The target is an integral membrane protein from Rhodopirellula, possibly a single domain of it.

Target sequence: MTTRRFHFDAATLAWMLVAIAMQASLRADEPSVISVTLADRELSESSGMVFSSTDPSCIWSHNDSGDRARLFAFDAKTGEATGQWDLQGVTAVDWEDLAMLPPVNAGGPTRLVIADSGDNQKRRDHIELLVIDEMDPRKSGVVTRENVRVLRVKYPDGAQDCEAIWFDEPSQGLILLCKRFTPWVGLYHVALKDGGNEESSTDLVAELIQRLPLALATAADRDPVTGDIWVSTYWQAIKFAKADHVTLKTQMSQTPVAFDLPKLRQIEAIAVDSESNVWVTSEGSPAPLVRLNVR

Starting minibinder: MTEEEKEQRKQFLGIYKGQILKFIKYRADDDDDDGLSETDKEEAEKLLVAVFASMILRIDNDDDDDELSEETEKRFEKLEKIVFKRI

Structure prediction before any mutation:
Amino acid sequence: MTTRRFHFDAATLAWMLVAIAMQASLRADEPSVISVTLADRELSESSGMVFSSTDPSCIWSHNDSGDRARLFAFDAKTGEATGQWDLQGVTAVDWEDLAMLPPVNAGGPTRLVIADSGDNQKRRDHIELLVIDEMDPRKSGVVTRENVRVLRVKYPDGAQDCEAIWFDEPSQGLILLCKRFTPWVGLYHVALKDGGNEESSTDLVAELIQRLPLALATAADRDPVTGDIWVSTYWQAIKFAKADHVTLKTQMSQTPVAFDLPKLRQIEAIAVDSESNVWVTSEGSPAPLVRLNVR
Amino acid sequence: MTEEEKEQRKQFLGIYKGQILKFIKYRADDDDDDGLSETDKEEAEKLLVAVFASMILRIDNDDDDDELSEETEKRFEKLEKIVFKRI
């Protein structure tokens, strides 16, 4: 198991920057615009982040491995801690990211899916996706065990270290993106036939979509407005732009646009708000929250 | 693959190369005791050039670019070992 440290590098990659500039989107010249501190020192190893659908001014986050099963909520503009929710009777093995899901039925609550999917040593015979109704991010409480659905997911090609998840609206399924140093990492689809309301004992098998030459992806999120996919690494945020009427496979196959991240301790979470602003956080106690200047 | 598809995959690999180059430079510019030596930096850069060239060649030849040759895998193992040295 390796310890990771990050700084922004001056790149001798002029040719690659020219190729990137031929994409339909512009790179930001500055890595960040707004920085606040998430005011709860118990969130020390933030590994996932998503904006609340219930209150879009708030974010949800969680620790990496070693914490109990809980979610933290913060006001994104001020960093104020607004809530904390324990998942009763749940063992957190290695929580790596989370995403919003639509309601099961129109008019119902939005939901959260938490990826208990970390497997750096590739020892797990399955991962778990935890599905709950979204709580009020400005309150604290307990999610009782009966209100936590556990989806057990296996990969068709053996254990994988998945560190990024998002909901794919066109397929109504979940997308898992693996992390490793070498290229041709797996991108997987998990079909949600009951919309994520499957029986907890049911094993699902992920379907390999494709392999990508993307190193060290730590988190991802889907822009709820544009459908763009944002992936964080330790030192870059990477955008896969959504064009009209293209499949996810086509979207993720095109050359992405890369933006340098600010110098932080260890960036492992990214989220896109309802106005298409991109935010990252990092390890730290208290953790920083930074809005990127990526337009 | 069409020529357009080959070009897009090469450009995507260019992003990957850039990510690893930034990591190498970050590790080399690190002021603490676990930073990369100049010798390690030079070896890592040389390995990266070699693996990138190999992957580009496979795309140009319509080889299955989702699998790495044994030689390329060994170079990636060496490269990974160097860049994560002492961390």
């Amino acid at each position: 198991m390796t310890t990771r440290r990050f700084h922004f590098d001056a790149a001798t990659l002029a040719w690659m920057l020219v190729a990137i500039a031929m994409q339909a989107s512009l790179r930001a010249d500055e890595p960040s615009v707004i920085s606040v501190t998430l005011a709860d020192r118990e969130l020390s190893e933030s590994s996932g982040m998503v904006f609340s659908s219930t209150d879009p001014s708030c974010i949800w986050s969680h620790n990496d491995s070693g914490d109990r099963a809980r979610l933290f909520a913060f006001d994104a503009k001020t960093g104020e801690a607004t809530g904390q929710w324990d998942l009763q009777g749940v063992t957190a093995v290695d929580w790596e990211d989370l995403a919003m899901l639509p309601p099961v039925n129109a008019g119902g609550p939005t939901r959260l899916v938490i990826a208990d999917s970390g497997d750096n040593q590739k020892r797990r015979d399955h991962i778990e996706l935890l599905v709950i109704d979204e709580m009020d991010p400005r309150k604290s409480g307990v999610v009782t065990r009966e209100n936590v659905r556990v989806l057990r997911v296996k990969y068709p090609d053996g254990a994988q270290d998945c560190e990024a998840i998002w909901f794919d609206e066109p397929s109504q399924g979940l997308i898992l993106l693996c992390k490793r140093f070498t290229p041709w990492v797996g991108l997987y689809h998990v079909a949600l036939k009951d919309g994520g309301n499957e029986e907890s004992s049911t094993d699902l098998v992920a379907e390999l979509i494709q392999r990508l030459p993307l190193a060290l992806a730590t988190a991802a999120d889907r822009d709820p407005v544009t459908g763009d996919i944002w992936v964080s690494t330790y030192w870059q945020a990477i955008k896969f732009a959504k064009a009209d009427h293209v499949t996810l496979k086509t979207q993720m196959s095109q050359t992405p646009v890369a933006f340098d991240l600010p110098k932080l301790r260890q960036i492992e979470a990214i989220a896109v708000d309802s106005e298409s602003n991109v935010w990252v956080t990092s390890e730290g106690s208290p953790a920083p929250l930074v809005r990127l200047n990526v337009r | 693959m069409t020529e357009e598809e080959k070009e897009q995959r090469k450009q995507f690999l260019g992003i990957y190369k850039g990510q690893i180059l930034k990591f190498i430079k970050y590790r080399a510019d690190d002021d603490d005791d676990d930073g990369l030596s100049e010798t390690d930096k030079e070896e890592a850069e040389k390995l990266l050039v070699a693996v990138f060239a190999s992957m580009i060649l496979r795309i140009d030849n319509d080889d299955d670019d989702d699998e790495l040759s044994e030689e390329t895998e060994k170079r990636f193992e060496k490269l990974e070992k160097i860049v994560f040295k002492r961390i």

All structures and outcomes below were computed rather than measured, and real binding may differ.

## Step 1: Lys25

The way I read the prediction, p.Lys25Arg was a non-event for binding. Neither side chain, on the binder's first helix, made a lasting contact with the target. The pose moved, but the edit only traded one long, positive side chain for another, and the starting design remained the baseline.

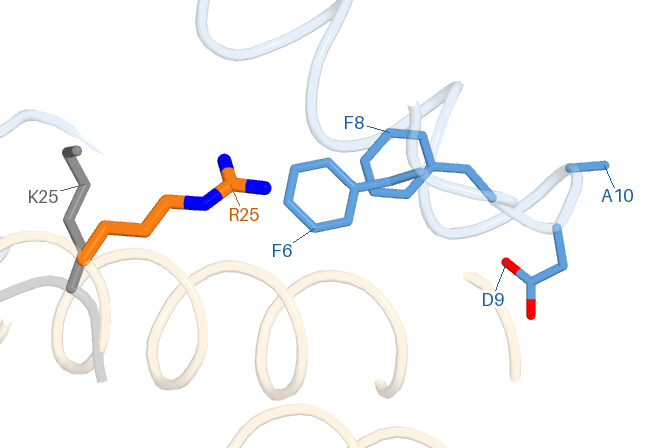
Close-up of p.Lys25Arg with target Phe6, Phe8, Asp9 and Ala10, showing the old side chain in gray, the new one in orange and the target's residues in blue. The close-ups each come from a single predicted structure, whose polar contacts are dashed; a bond that most other predictions lack is treated as absent in the text.

## Step 2: Gln19

By the model's reckoning, the p.Gln19Phe variant was a weaker binder than the baseline. Gln19, in the first helix, had hydrogen-bonded to the backbone of target Ala215. Phenylalanine instead leaned against target Thr233 in a shifted pose, while binder Leu13 picked up target Pro183. A bulky ring unable to hydrogen-bond probably suited this spot poorly, and the edit was dropped.

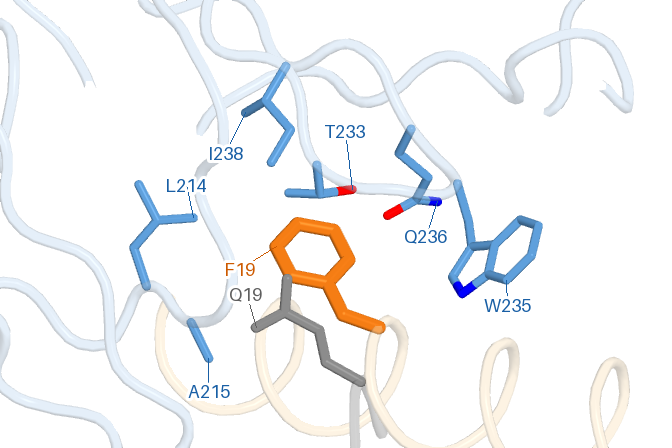
Close-up of p.Gln19Phe with target Ala215, Thr233, Trp235 and Gln236.

## Step 3: Arg9

With p.Arg9Gly, the binder was predicted to bind far more weakly, and the edit was discarded. Arg9, early in the first helix, had lain against target Trp184, but the variant could not be placed reliably. Glycine offers the indole ring no side chain and also tends to destabilize helices, so either effect could have been responsible.

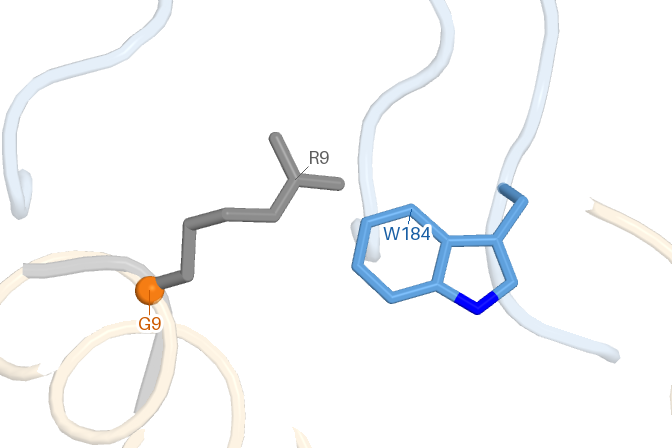
Close-up of p.Arg9Gly near target Trp184, with the variant laid onto the baseline's pose.

## Step 4: Tyr26

After p.Tyr26Ile, the binder was expected to engage the target about as before. The tyrosine, in the first helix, had no persistent partner, and isoleucine only grazed target Trp235. The pose shifted and binder Leu13 let go of target Pro213. The smaller side chain offered little new packing, and the baseline stood.

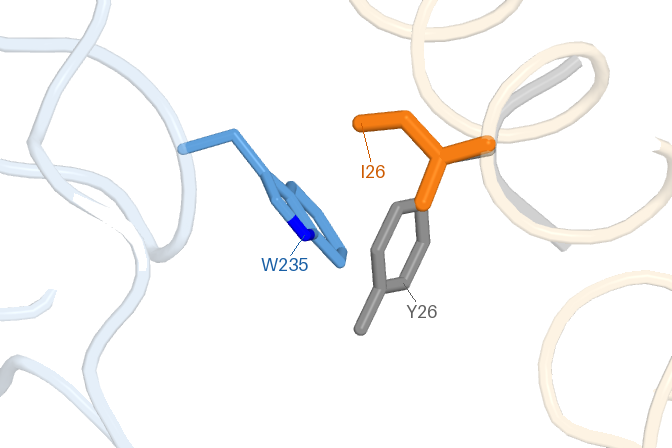
Close-up of p.Tyr26Ile with target Trp235, the old binder laid onto the new pose.

## Step 5: Phe76

With p.Phe76Tyr, the modelled complex formed far less readily. Phe76, in the binder's third helix, had nestled against target Phe181, Thr182 and Pro183, whereas tyrosine met target Leu216 in an altered pose. Binder Leu68 and Glu73 reached target Phe181, and binder Phe84 reached target Tyr234, but binder Gln8 and Gln11 lost their hydrogen bonds to target Thr255. I suspect the added hydroxyl could not be accommodated against this largely nonpolar loop. Phenylalanine stayed.

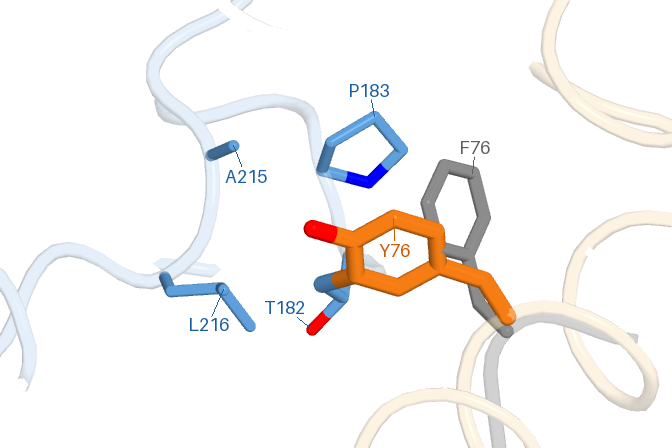
Close-up of p.Phe76Tyr with target Thr182, Pro183, Ala215 and Leu216, the old binder laid onto the new pose.

## Step 6: Ile87

As I see it, p.Ile87Tyr made no real difference to predicted binding. This is the binder's last residue, and neither side chain settled on the target. Elsewhere, binder Asp66 gained a salt bridge to target Arg211 and binder Val83 left target Phe181, with no evident net effect. The baseline was unchanged.

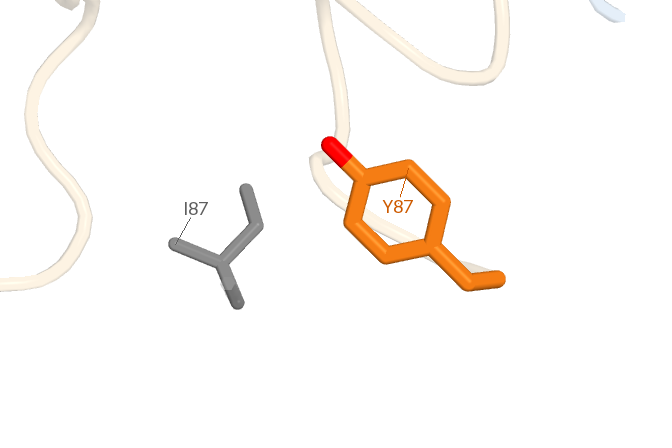
Close-up of p.Ile87Tyr, the old binder laid onto the new pose, with no target residue near enough to draw.

## Step 7: Lys22

The model judged p.Lys22Gln a weaker binder than the baseline. Lys22, in the first helix, had formed a salt bridge with target Asp260, while glutamine only brushed that residue and target Gln236. As the pose moved, the bridge from binder Asp66 to target Arg211 appeared, but binder Gln8, Leu13 and Val83 lost contacts with target Thr255, Pro213 and Phe181, respectively. Glutamine seemed to give up an interaction without supplying a firm replacement, and it was not kept.

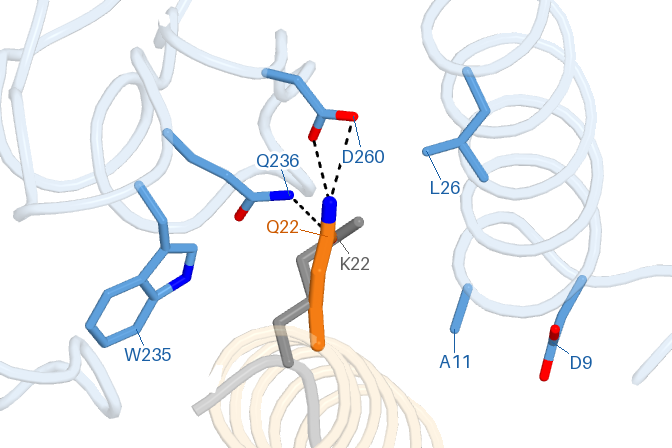
Close-up of p.Lys22Gln with target Trp235, Gln236 and Asp260.

## Step 8: Leu13

The p.Leu13Asp variant was computed to bind far more weakly than the baseline and was set aside. Leu13, in the first helix, had rested against target Trp184 and Pro213; with aspartate, no trustworthy pose emerged. Burying a carboxylate beside these rings would mean stripping away its water with little in return, which plausibly explains the result.

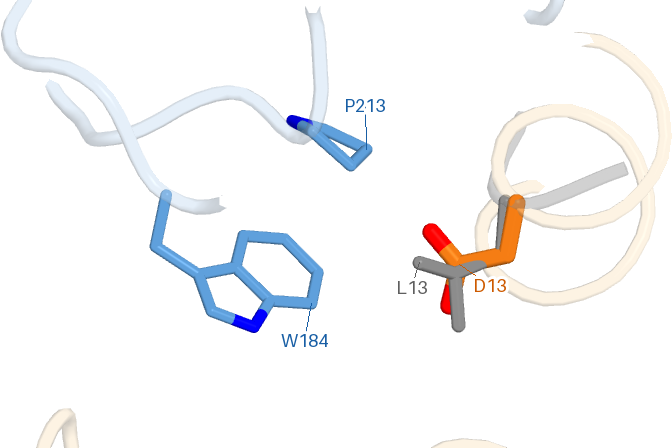
Close-up of p.Leu13Asp with target Trp184 and Pro213, the variant laid onto the baseline's pose.

## Step 9: Lys22

After p.Lys22Ser, the binder was predicted to bind the target more readily. The salt bridge to target Asp260 gave way to a hydrogen bond with target Trp235. In the shifted pose, binder Ile15 gained target Thr255 and binder Asp66 paired with target Arg211, although binder Gln8 lost its backbone hydrogen bond to target Thr255 and binder Leu13 left target Pro213.

Glutamine had also removed the charge, so that alone could not explain the gain. More likely, the short serine found a hydrogen bond that the longer amide had not. This variant became the baseline.

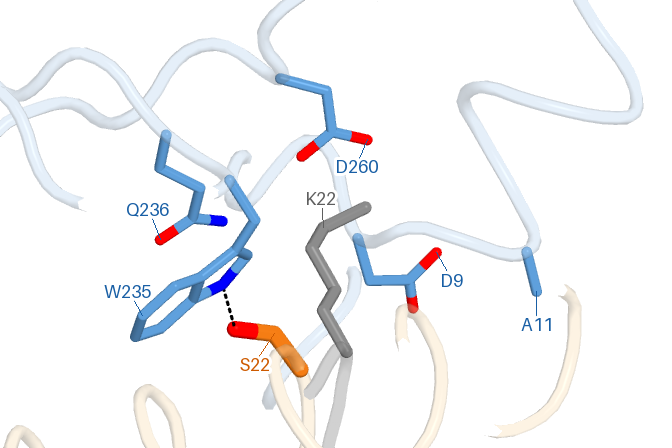
Close-up of p.Lys22Ser with target Trp235, Gln236 and Asp260.

## Step 10: Asp65

Given p.Asp65Tyr, the complex was expected to form less readily. Asp65, in the loop between the binder's second and third helices, had lain against target Trp184. Tyrosine kept that contact and added a backbone hydrogen bond, but the pose moved. Binder Phe12 and Leu13 gained target Leu214 and Pro213, while binder Ile15, Val83 and Phe84 lost target Thr255, Phe181 and Leu216, respectively. Those losses may have outweighed the local gain, and the edit was dropped.

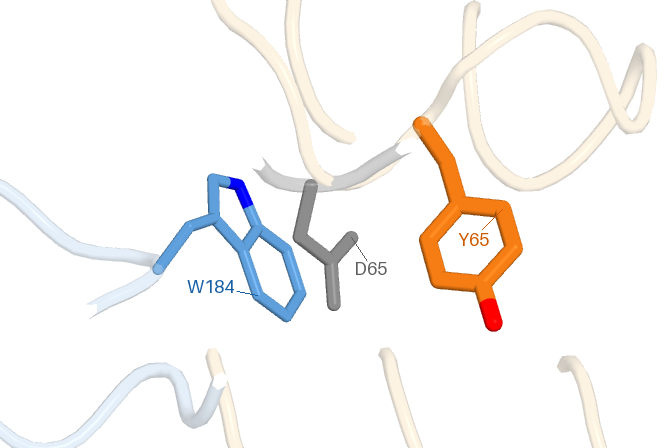
Close-up of p.Asp65Tyr with target Trp184, the old binder laid onto the new pose.

## Step 11: Asp66

To my eye, p.Asp66Gln was a gain for predicted binding. Asp66, in the same binder loop, had been bridged to target Arg211, whereas glutamine found no regular partner. The pose shifted, and binder Asp65 also left target Trp184. The contacts do not explain the improvement, though relieving charge crowding in this very acidic loop is one possibility. The edit joined Ser22 in the baseline.

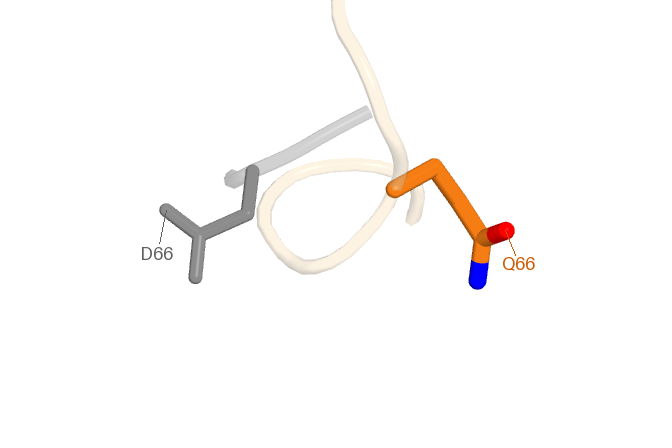
Close-up of p.Asp66Gln, the old binder laid onto the new pose, with no target residue near enough to draw.

## Step 12: Ile15

By the model's estimate, p.Ile15Phe bound more strongly than the baseline. Ile15, in the first helix, had touched target Pro213, Thr255 and Pro256. Phenylalanine gave up Pro213, kept the others and reached target Ile238 and Ala258.

As the pose adjusted, binder Phe12 traded target Trp184 for target Phe240, Pro256 and a backbone hydrogen bond to Thr255. Binder Leu13 and Tyr16 released target Pro183 and Thr182, respectively. The larger ring probably covered this hydrophobic patch better and helped seat its neighbour, and it was carried forward.

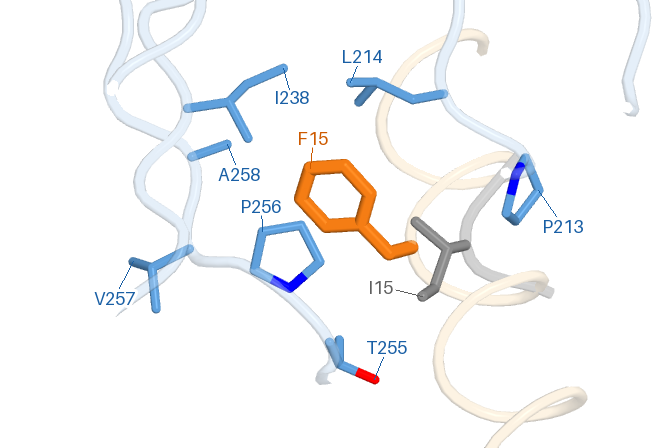
Close-up of p.Ile15Phe with target Pro213, Ile238, Thr255, Pro256 and Ala258.

## Step 13: Gln19

With p.Gln19Ser, computed binding roughly matched the baseline. Glutamine had hydrogen-bonded to the backbone of target Ala215 and lain against Ala215 and Trp235. Serine, in a shifted pose, made a backbone hydrogen bond with target Trp235 and also bonded to target Gln236. Binder Ile20 gained Trp235 as binder Ser22 lost its bond there. Unlike phenylalanine, serine apparently replaced one polar attachment with another, so the Ala215 bond itself seemed dispensable. Gln19 stayed.

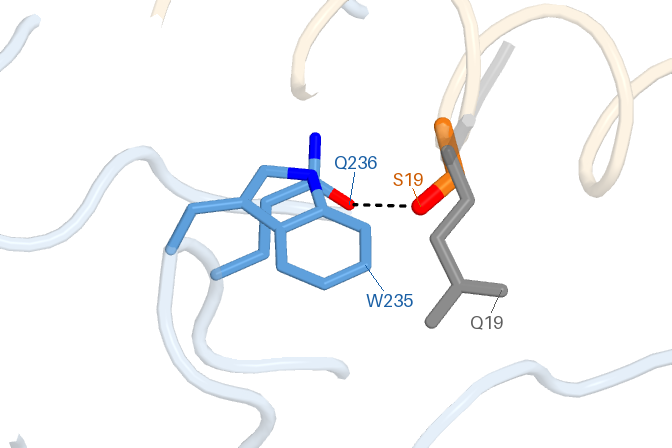
Close-up of p.Gln19Ser with target Trp235 and Gln236, the old binder laid onto the new pose.

## Step 14: Leu68

After p.Leu68Met, the binder was expected to bind much as before. Leu68, in the loop before the third helix, had only skimmed target Thr182 and Pro183, and methionine made no sustained contact. Binder Met55, in the second helix, also slipped off target Trp184. These contacts were presumably marginal, and the baseline held.

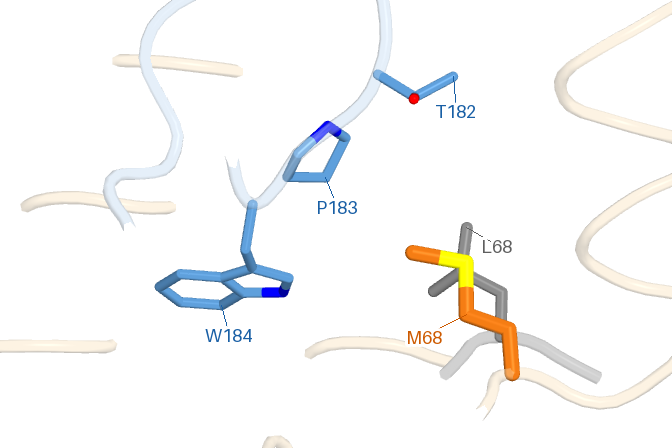
Close-up of p.Leu68Met with target Thr182, Pro183 and Trp184.

## Step 15: Glu80

With p.Glu80Tyr, the modelled complex formed about as readily. Both side chains, on the third helix, lay against target Phe181. Binder Tyr16 gained target Thr182 and binder Phe76 gained Phe181, while binder Met55 lost target Trp184. Phe181 was already well surrounded, which may be why another ring added little, and the edit was not kept.

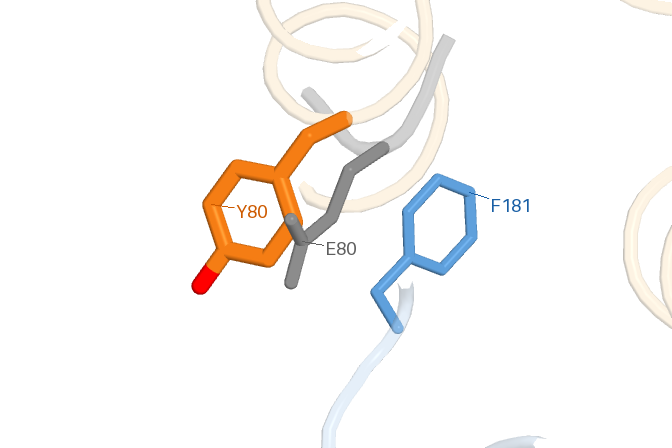
Close-up of p.Glu80Tyr with target Phe181.

## What the target wants

The best design carried p.Ile15Phe/p.Lys22Ser/p.Asp66Gln. It was predicted to bind far better than the start, with a confidently modelled interface.

Final sequence: MTEEEKEQRKQFLGFYKGQILSFIKYRADDDDDDGLSETDKEEAEKLLVAVFASMILRIDNDDDDQELSEETEKRFEKLEKIVFKRI

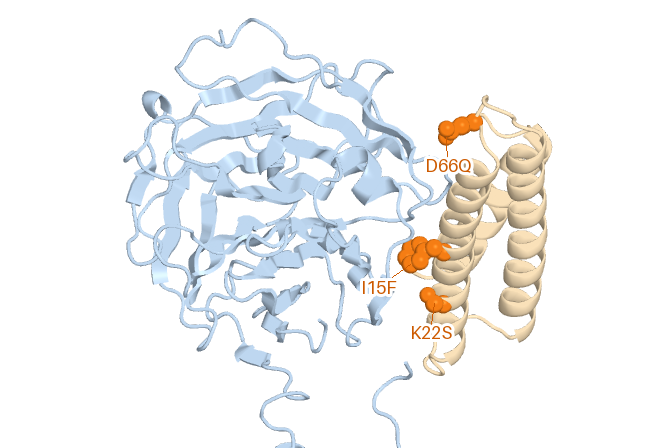
The final complex, with the target in pale blue, the binder in pale orange and the side chains that differ from the start as orange spheres.

The predictions favor a binder whose first helix carries most of the interface. Aromatic Phe12 and Phe15 covered the nonpolar target surface around Leu212, Pro213, Ile238, Phe240, Pro256 and Ala258. Binder Tyr16 hydrogen-bonded to the backbone of target Phe181, and binder Phe23 and Tyr26 rested on target Trp235, although Tyr26 had proved replaceable earlier. The target loop from Phe181 to Trp184 favored largely hydrophobic cover, with binder Phe76 against Thr182 and Pro183, binder Ile20, Leu79, Val83 and Phe84 around Phe181, and binder Arg9 and Met55 on Trp184.

Among the binder's polar positions, the predictions favor glutamine or serine at 19 and a small serine at 22, which finally bonded to target Trp235 and Gln236. They also favor neutral glutamine at 66, which ended up against target Trp184. Neither the salt bridge to target Asp260 nor that to Arg211 was needed, and the edits at binder positions 25, 68, 80 and 87 mattered little.

The predictions most strongly disfavor glycine at binder position 9, a negative charge at 13 and a hydroxyl on the ring at 76. They also argue against phenylalanine at 19, glutamine at 22 and tyrosine at 65.